# Side-chain choices in a minibinder for a uracil-DNA glycosylase-like protein

The target was a Bacillus uracil-DNA glycosylase-like domain-containing protein, possibly just one domain of it.

Target sequence: MMTNKLNQIIKKYSYPSINGVYLRPGLYSNNDTNPNIFLVGYNPATPIHIDDLKQSAYQNLILSHKNFISYYEALRVKKGKRKQSPTRKRINDLVTKVFTETNEVMFETNIFSYPTSKEKELRALPKDVIEEVKQPFIEMLHTIQPSIILVHGKRAFINLISILQNLNFLSKDFIFQKQPTFEFLYPNSNKTCTIIPYRHLSRIENQSYQQFQKCLIHEINYKK

Starting 64-residue minibinder: LADLDYKNATFEQKVRILLKVAKNGGEEASDQSFDRIIAWLWGEIELSDEITERVREIVRRAEQ

Co-folded model of the target and the binder:
């Protein structure tokens, strides 16, 4: 039976939205407790539709990282795509390296849980749907309270800042330091979260990415 | 922000500039400006004079 709060939220939000597209709140290895690091993008790729799977089957699939990845790779090949996109390869490499070098689990998530083939399709959704598909991230943030958020890409960053300001976690005039990271304090808590903005993972040269990974691991170990 | 020296800008100033560039640039130019500012914050590059002037102009317009 599901006892992990993060898994309960993932299951809660793993339902079909507009156009019969299942929401995709996030992925992580279920071998660990709550992850302490969120890896945050804009929205997922490669939609899965209600016509592909019954809701109960989809909910079970998304709660099994191994089974989800197997299904996802097969779906991509069926659509004439590579098993793994360049972005997926970089995420897999980063998640593995961070766990190996820091013992920290990364939760792969997005600001918007609605997958699309192209970003413009997300922006064309009705405003009330855009607000709906943002709620899984907000609830997971409130419930899990990660110590670190790595946000990659301009649109993810802008939307993250807007969410944090609307929640009153950040003032409208940020508290800033002369370094590439920000911090905020969770309400009614002594716990802080470090926000680490970075470039969209698909647009980084390999040398720059490897150097960033070293810096990120240093930040993670410092935060401990 | 006409007097802003980006090498000596506070981190708050840099992030405000980033947000304004992201809102006011065209899609491709805005994405490239974001990537360059992030690379600058990580010490991977220096901002060019061209990007510096584009950023100054965007901030100048927003302050009017």
């Amino acid at each position: 039976m599901m006892t992990n709060k993060l898994n309960q939220i993932i299951k809660k939000y793993s339902y079909p939205s507009i156009n019969g597209v299942y929401l995709r709140p996030g992925l992580y290895s279920n071998n660990d407790t709550n992850p302490n690091i969120f890896l945050v993008g804009y929205n997922p790729a490669t939609p899965i539709h209600i016509d592909d799977l019954k809701q109960s089957a989809y909910q079970n699939l998304i709660l099994s990282h191994k089974n989800f990845i197997s299904y996802y790779e097969a779906l991509r090949v069926k659509k004439g795509k590579r098993k793994q996109s360049p972005t997926r390869k970089r995420i897999n490499d980063l998640v593995t390296k961070v766990f190996t070098e820091t013992n920290e689990v990364m939760f792969e998530t997005n600001i918007f849980s609605y997958p699309t083939s192209k970003e413009k399709e997300l922006r064309a959704l009705p405003k009330d749907v855009i607000e709906e598909v943002k709620q899984p991230f907000i609830e997971m943030l409130h419930t899990i309270q990660p110590s670190i958020i790595l946000v990659h890409g301009k649109r993810a960053f802008i939307n993250l800042i807007s969410i944090l300001q609307n929640l009153n976690f950040l003032s409208k005039d940020f508290i800033f330091q002369k370094q590439p990271t920000f911090e905020f304090l969770y309400p009614n808590s002594n716990k802080t979260c470090t926000i680490i903005p970075y470039r969209h993972l698909s647009r980084i040269e390999n040398q720059s990415y490897q150097q960033f990974q070293k810096c990120l691991i240093h930040e993670i170990n410092y935060k401990k | 922000l006409a007097d802003l020296d980006y090498k000596n800008a506070t981190f708050e100033q840099k992030v405000r500039i980033l947000l304004k560039v992201a809102k006011n640039g065209g899609e491709e130019a805005s994405d490239q400006s974001f990537d360059r500012i992030i690379a600058w914050l990580w010490g991977e590059i220096e901002l060019s004079d061209e990007i510096t002037e584009r950023v100054r102009e965007i901030v100048r317009r927003a302050e009017q």

The target's site combined a helix bearing K154 and F157, strands bearing F182 and P197, and loops bearing P180, R199 and R203. The binder faced it with two helices joined by a loop. Nothing was tested at the bench: all structures and effects on binding were computed.

## Round 1: F34->K + L41->V

In binder helix 2, F34 lay against target G153, K154 and F157, while L41 grazed target P180. The variant was expected to be a weaker binder than the start, which remained the parent sequence. It could not be placed reliably. Lysine may have clashed electrostatically with target K154, but neither mutation was tested alone.

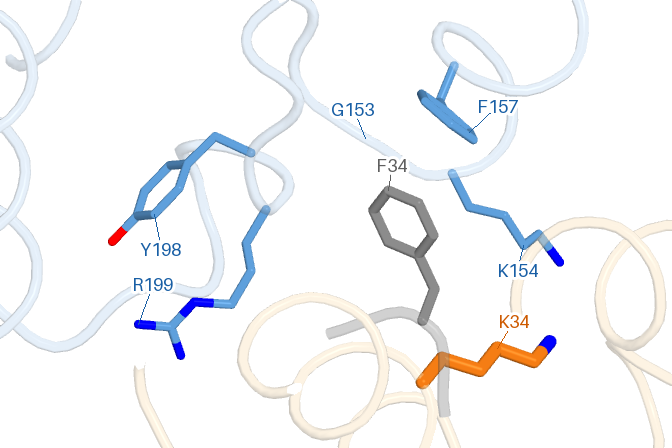
F34->K on the earlier pose, near target K154 and F157, with the old side chain gray, the new orange and target residues blue. Each close-up shows one of several predicted models, with close polar atoms joined by dashes; some don't hold up in repeat predictions, and the text doesn't count them.

## Round 2: R16->E + K23->R

Neither R16 nor K23, in binder helix 1, touched the target consistently. The prediction was a much stronger binder, and it became the parent sequence. E16 made no lasting contact, and R23 only brushed target I158 and F174. Elsewhere, binder E27 gained packing on target R155, and binder E44 on target Y198. These modest changes did not explain so large a gain.

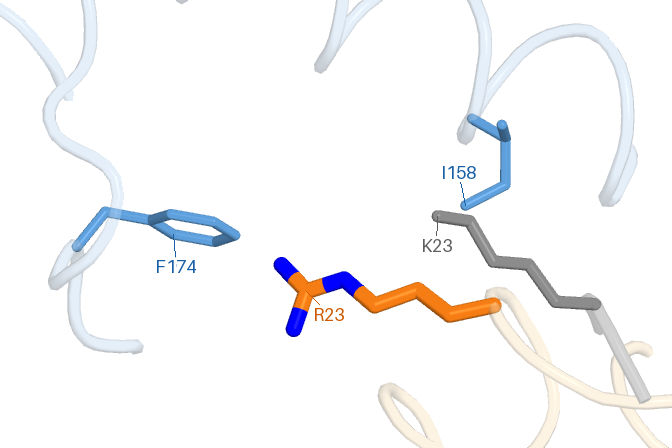
K23->R beside target I158 and F174.

## Round 3: A29->L

A29, in the binder's connecting loop, had no stable partner. With leucine, a stronger binder was expected, and the mutation was kept. L29 made a backbone hydrogen bond with target K154, while binder V15 gained target F182 and binder L18 gained F157 and P197. Since leucine's side chain cannot hydrogen-bond, it may have helped by shaping the loop.

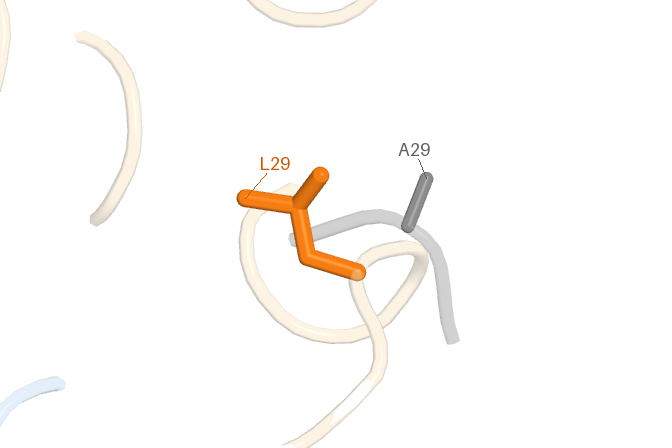
A29->L, with the old binder laid onto the new pose.

## Round 4: F11->D + L41->A

Binder F11, in helix 1, rested on target K178, Q179 and P180, and binder L41 on P180 and P197. This pair was expected to give a weaker binder and was dropped. D11 lost touch with the target; A41 met target F176 and formed a backbone hydrogen bond with Q179. Lost nonpolar cover over P180 was a plausible cost.

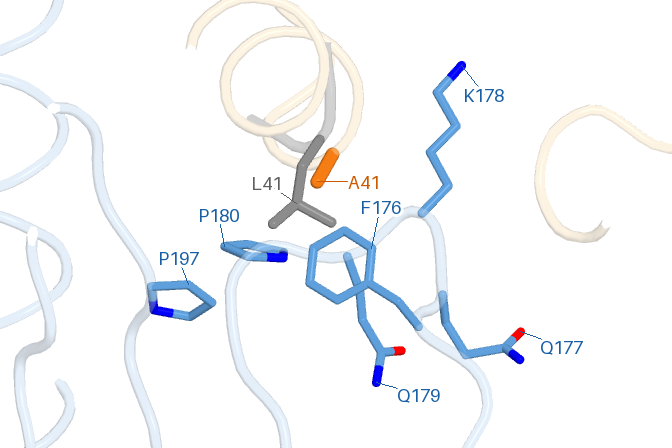
L41->A near target F176, Q179, P180 and P197.

## Round 5: F34->Y + L41->A

Binder F34 sat against target G153, K154 and F157, and binder L41 against P180 and P197. A much weaker binder was predicted, with no trustworthy pose. Tyrosine's hydroxyl may have lacked room near G153, or alanine may have left a gap.

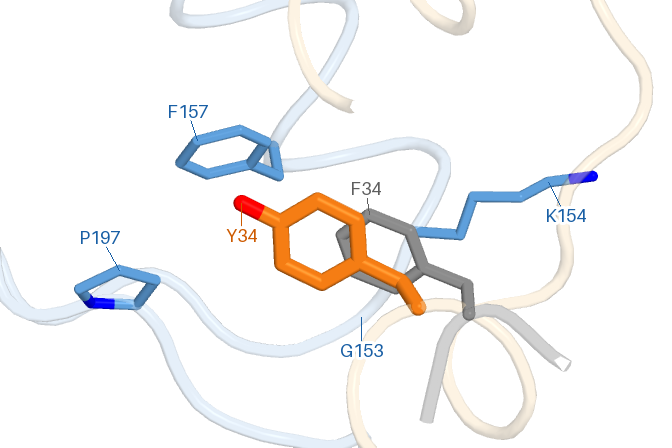
F34->Y on the earlier pose, near target G153, K154 and F157.

## Round 6: E12->R + L41->A

E12, in binder helix 1, touched target F176, while binder L41 still spanned P180 and P197. Again the variant was expected to be a far weaker binder. No dependable pose emerged to show whether the charge reversal or the shortened side chain mattered more.

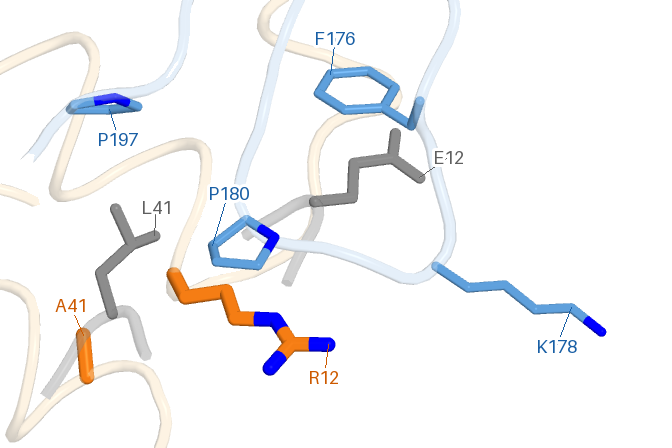
E12->R + L41->A on the earlier pose, near target F176, P180 and P197.

## Round 7: E16->F

Binder E16 only skimmed target F176. Phenylalanine there made for a much weaker predicted binder. The ring packed against target F174 and F176, but binder A22 lost target I158 and I161, and binder F11 lost K178. The new contact probably drew helix 1 away from its other partners.

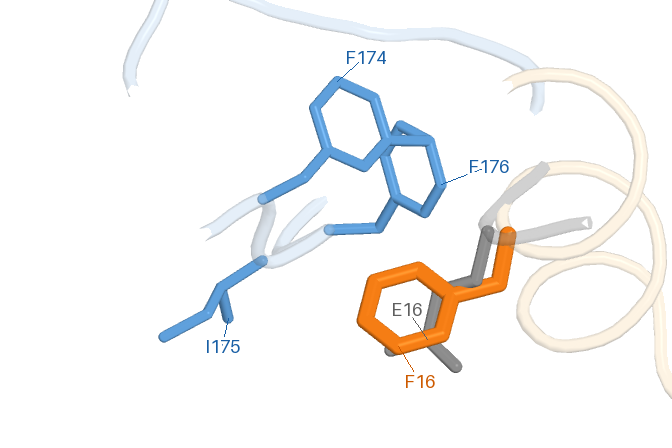
E16->F beside target F174, I175 and F176.

## Round 8: F11->P + E16->R

Binder F11 covered target K178, Q179 and P180, and binder E16 lay at the edge of F176. The result was expected to be a stronger binder, and both mutations entered the parent sequence. P11 touched only target P180, and the restored R16 had no steady partner. Proline is often tolerated near a helix's start, but the contacts did not account for the gain.

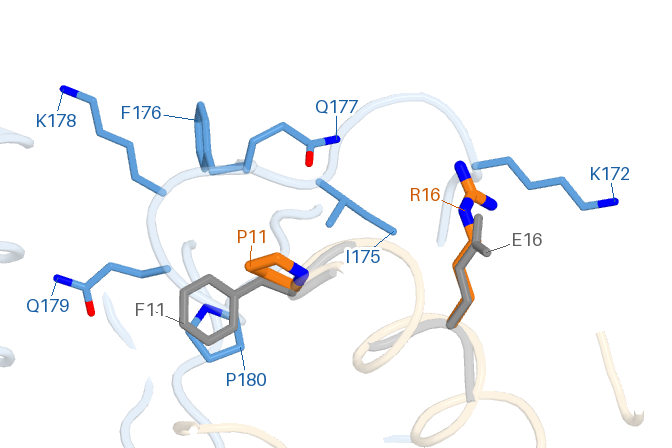
F11->P + E16->R near target F176, K178, Q179 and P180.

## Round 9: P11->L + L19->A

In binder helix 1, P11 met target P180, and L19 reached target I161 and F182. Changing both was expected to yield a much weaker binder. L11 added target K178 and Q179, but A19 kept only F182, and binder L41 lost P197. Reduced hydrophobic filling at position 19 was a likely, though unisolated, cause.

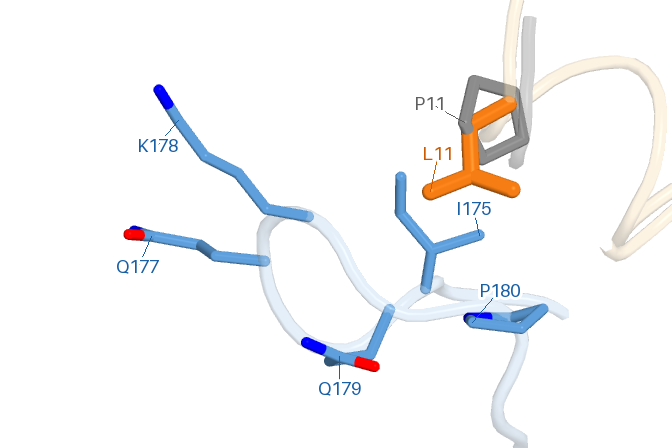
P11->L beside target K178, Q179 and P180.

## Round 10: D35->P

D35, in binder helix 2, leaned on target R199, hydrogen-bonded to the H200 backbone and formed a salt bridge with R203. The proline variant was predicted to be a far weaker binder, and its placement was uncertain. Proline removed the charge and, lacking an amide hydrogen, probably disturbed the helix too.

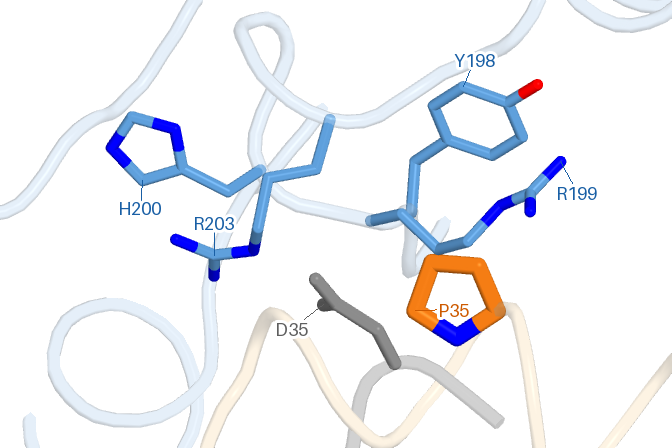
D35->P on the earlier pose, near target R199, H200 and R203.

## Round 11: L29->K + W42->H

Binder L29 had its backbone bond with target K154. W42, in binder helix 2, nestled among target Q179, P180, I196, Y198 and F212, hydrogen-bonding to the P197 backbone. A much weaker binder was expected, and no pose was convincing. Histidine probably underfilled the tryptophan's pocket, though lysine near target K154 could also have hurt.

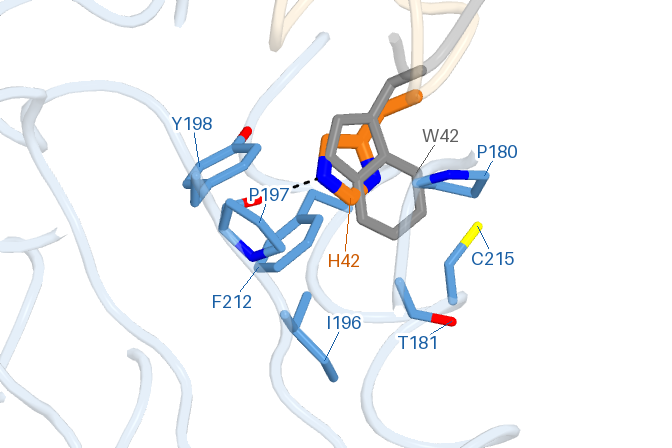
W42->H among target P180, I196, P197, Y198 and F212.

## Round 12: D35->Y

Binder D35 engaged target R199, H200 and R203. With tyrosine instead, the design was expected to be a weaker binder. Y35 packed against target R199, R203 and I204 and hydrogen-bonded to R199, E205 and the R203 backbone. These contacts apparently could not replace a negative charge between arginines.

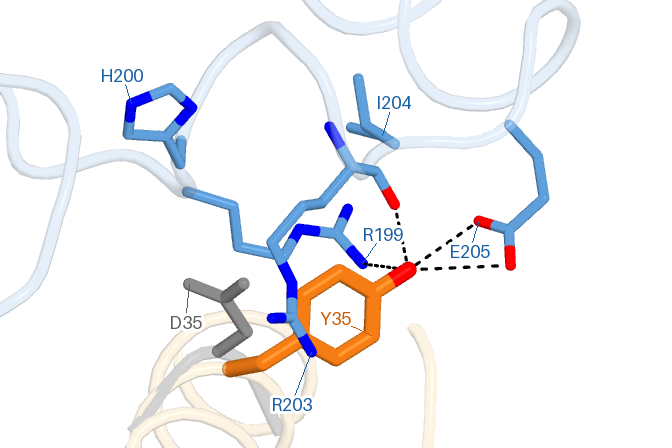
D35->Y beside target R199, R203, I204 and E205.

## Round 13: L29->S

Binder L29 met target K154 through a backbone hydrogen bond. Serine gave a far weaker predicted binder. The bond vanished and the binder moved, taking its V15 off target P180 and F182 and its L18 off F157. This suggested again that leucine supported a loop shape that smaller residues did not.

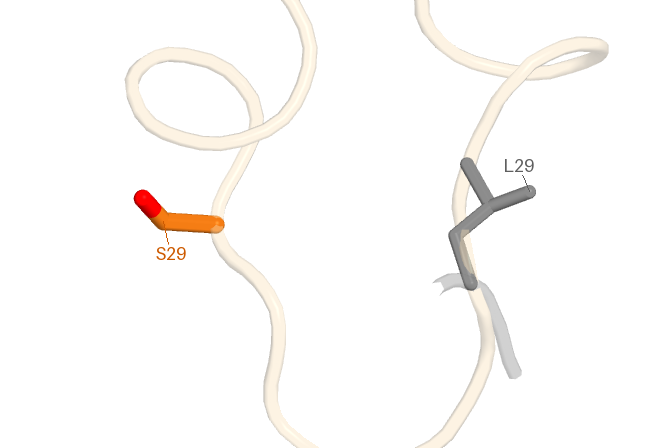
L29->S, with the old binder laid onto the new pose.

## Round 14: L19->F

Binder L19 rested on target I161 and F182. Enlarging it was expected to produce a weaker binder. F19 kept I161 but traded F182 for F174, while binder A22 lost I161 and binder E27 lost its salt bridge to target K154. The ring was perhaps too bulky to fit without displacing neighbours.

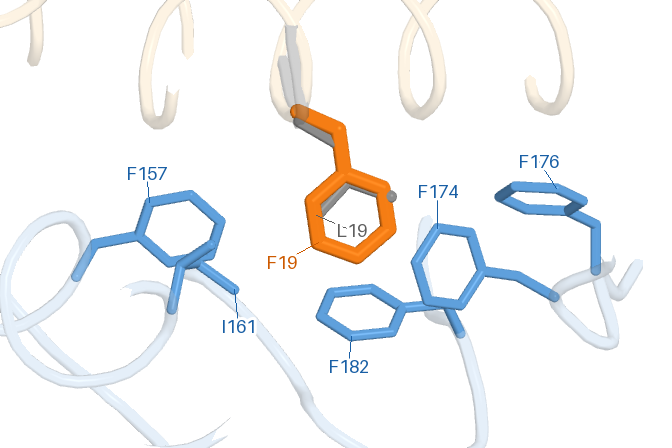
L19->F near target I161, F174 and F182.

## Round 15: P11->D + R16->Q

Binder P11 lay on target P180, whereas binder R16 had no regular contact. The prediction was a much weaker binder. In an altered pose, D11 was disengaged, Q16 hydrogen-bonded to the target F174 backbone, and binder V15 and L18 lost packing. Aspartate may have suited P180 poorly, although, as in round 4, it was not the only mutation.

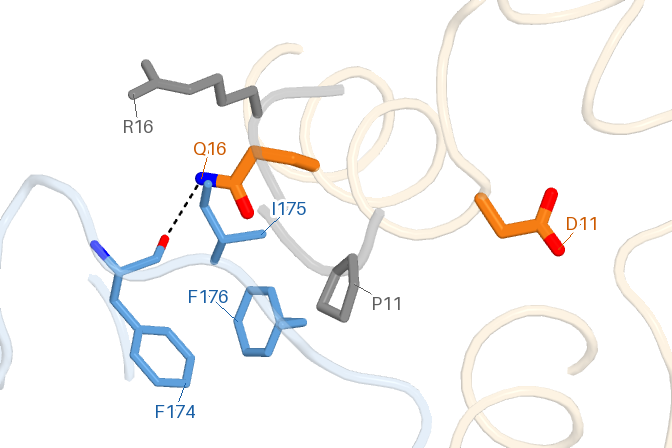
P11->D + R16->Q near target F174, I175 and F176, with the old binder laid onto the new pose.

## Round 16: L29->A + L41->R

Binder L29 bonded with target K154, and binder L41 covered P180 and P197. Without these leucines, a far weaker binder was expected, and no clear pose was found. Alanine undid the round 3 mutation, and arginine probably added an unwelcome charge against nonpolar prolines.

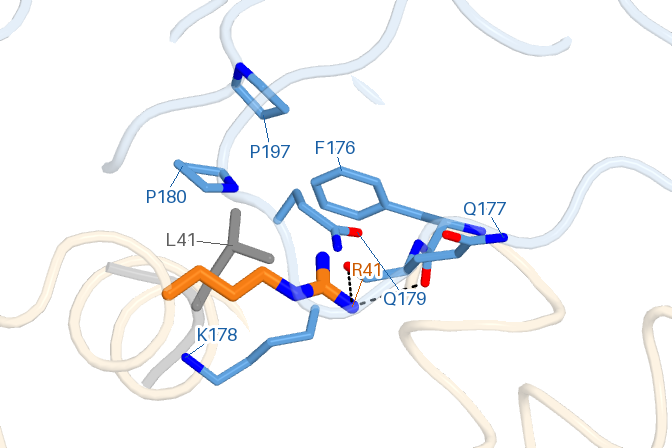
L41->R near target Q179, P180 and P197.

## Round 17: P11->N

Binder P11 touched just target P180. The asparagine variant was expected to be about as strong a binder, so the parent sequence stood. N11 kept P180, added Q179 and hydrogen-bonded to the target K178 backbone. Proline itself therefore seemed dispensable here.

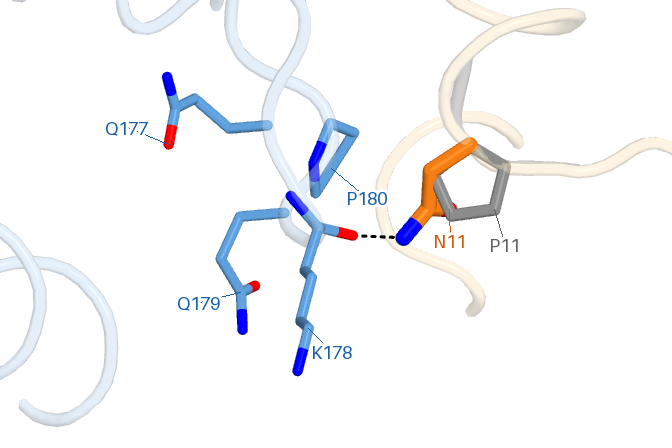
P11->N beside target K178, Q179 and P180.

## Round 18: E27->Y

E27, in the binder's loop, formed salt bridges with target K154 and R155 and lay against I158. Predicted binding was essentially unchanged, and glutamate stayed. Y27 packed against target R155 and I158 and hydrogen-bonded to N159, which may have offset the lost charge pairing.

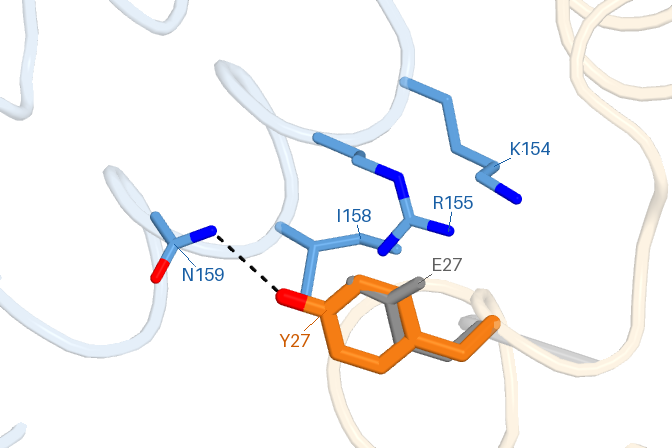
E27->Y beside target K154, R155, I158 and N159.

## What the target wants from a binder

The best design came from round 8 and was expected to be a much stronger binder than the start, from which it differed by F11->P + K23->R + A29->L.

Final sequence: LADLDYKNATPEQKVRILLKVARNGGEELSDQSFDRIIAWLWGEIELSDEITERVREIVRRAEQ

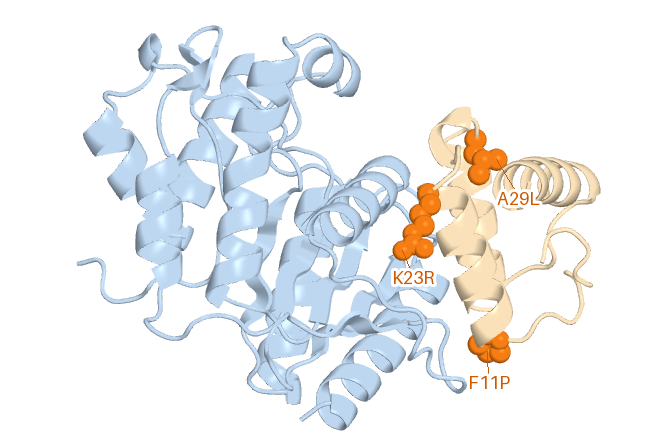
The final complex, target pale blue and binder pale orange, with side chains that differ from the start as orange spheres.

The predictions favored a nonpolar centre. In binder helix 2, F34 met target F157, I38 and L41 met P197, and W42 reached I196, Y198 and F212. Every replacement of F34, L41 or W42 fared worse, though always alongside another mutation. In helix 1, V15, L18, L19 and A22 covered target F157, I161 and F182, with leucine preferred at 19.

Around that centre, the predictions favored binder aspartate at 35, facing target R203, and leucine at 29. Binder D31 and E44 paired with target K154 and R199, and binder R23 hydrogen-bonded to Q165, though none was varied alone. Position 27 accepted glutamate or tyrosine, and position 11 proline or asparagine.

The binder changes to avoid, by these predictions, were phenylalanine at 16 or 19, serine at 29, and proline or tyrosine at 35. Paired mutations also argued, less firmly, against aspartate at 11 and against shrinking or charging the nonpolar centre.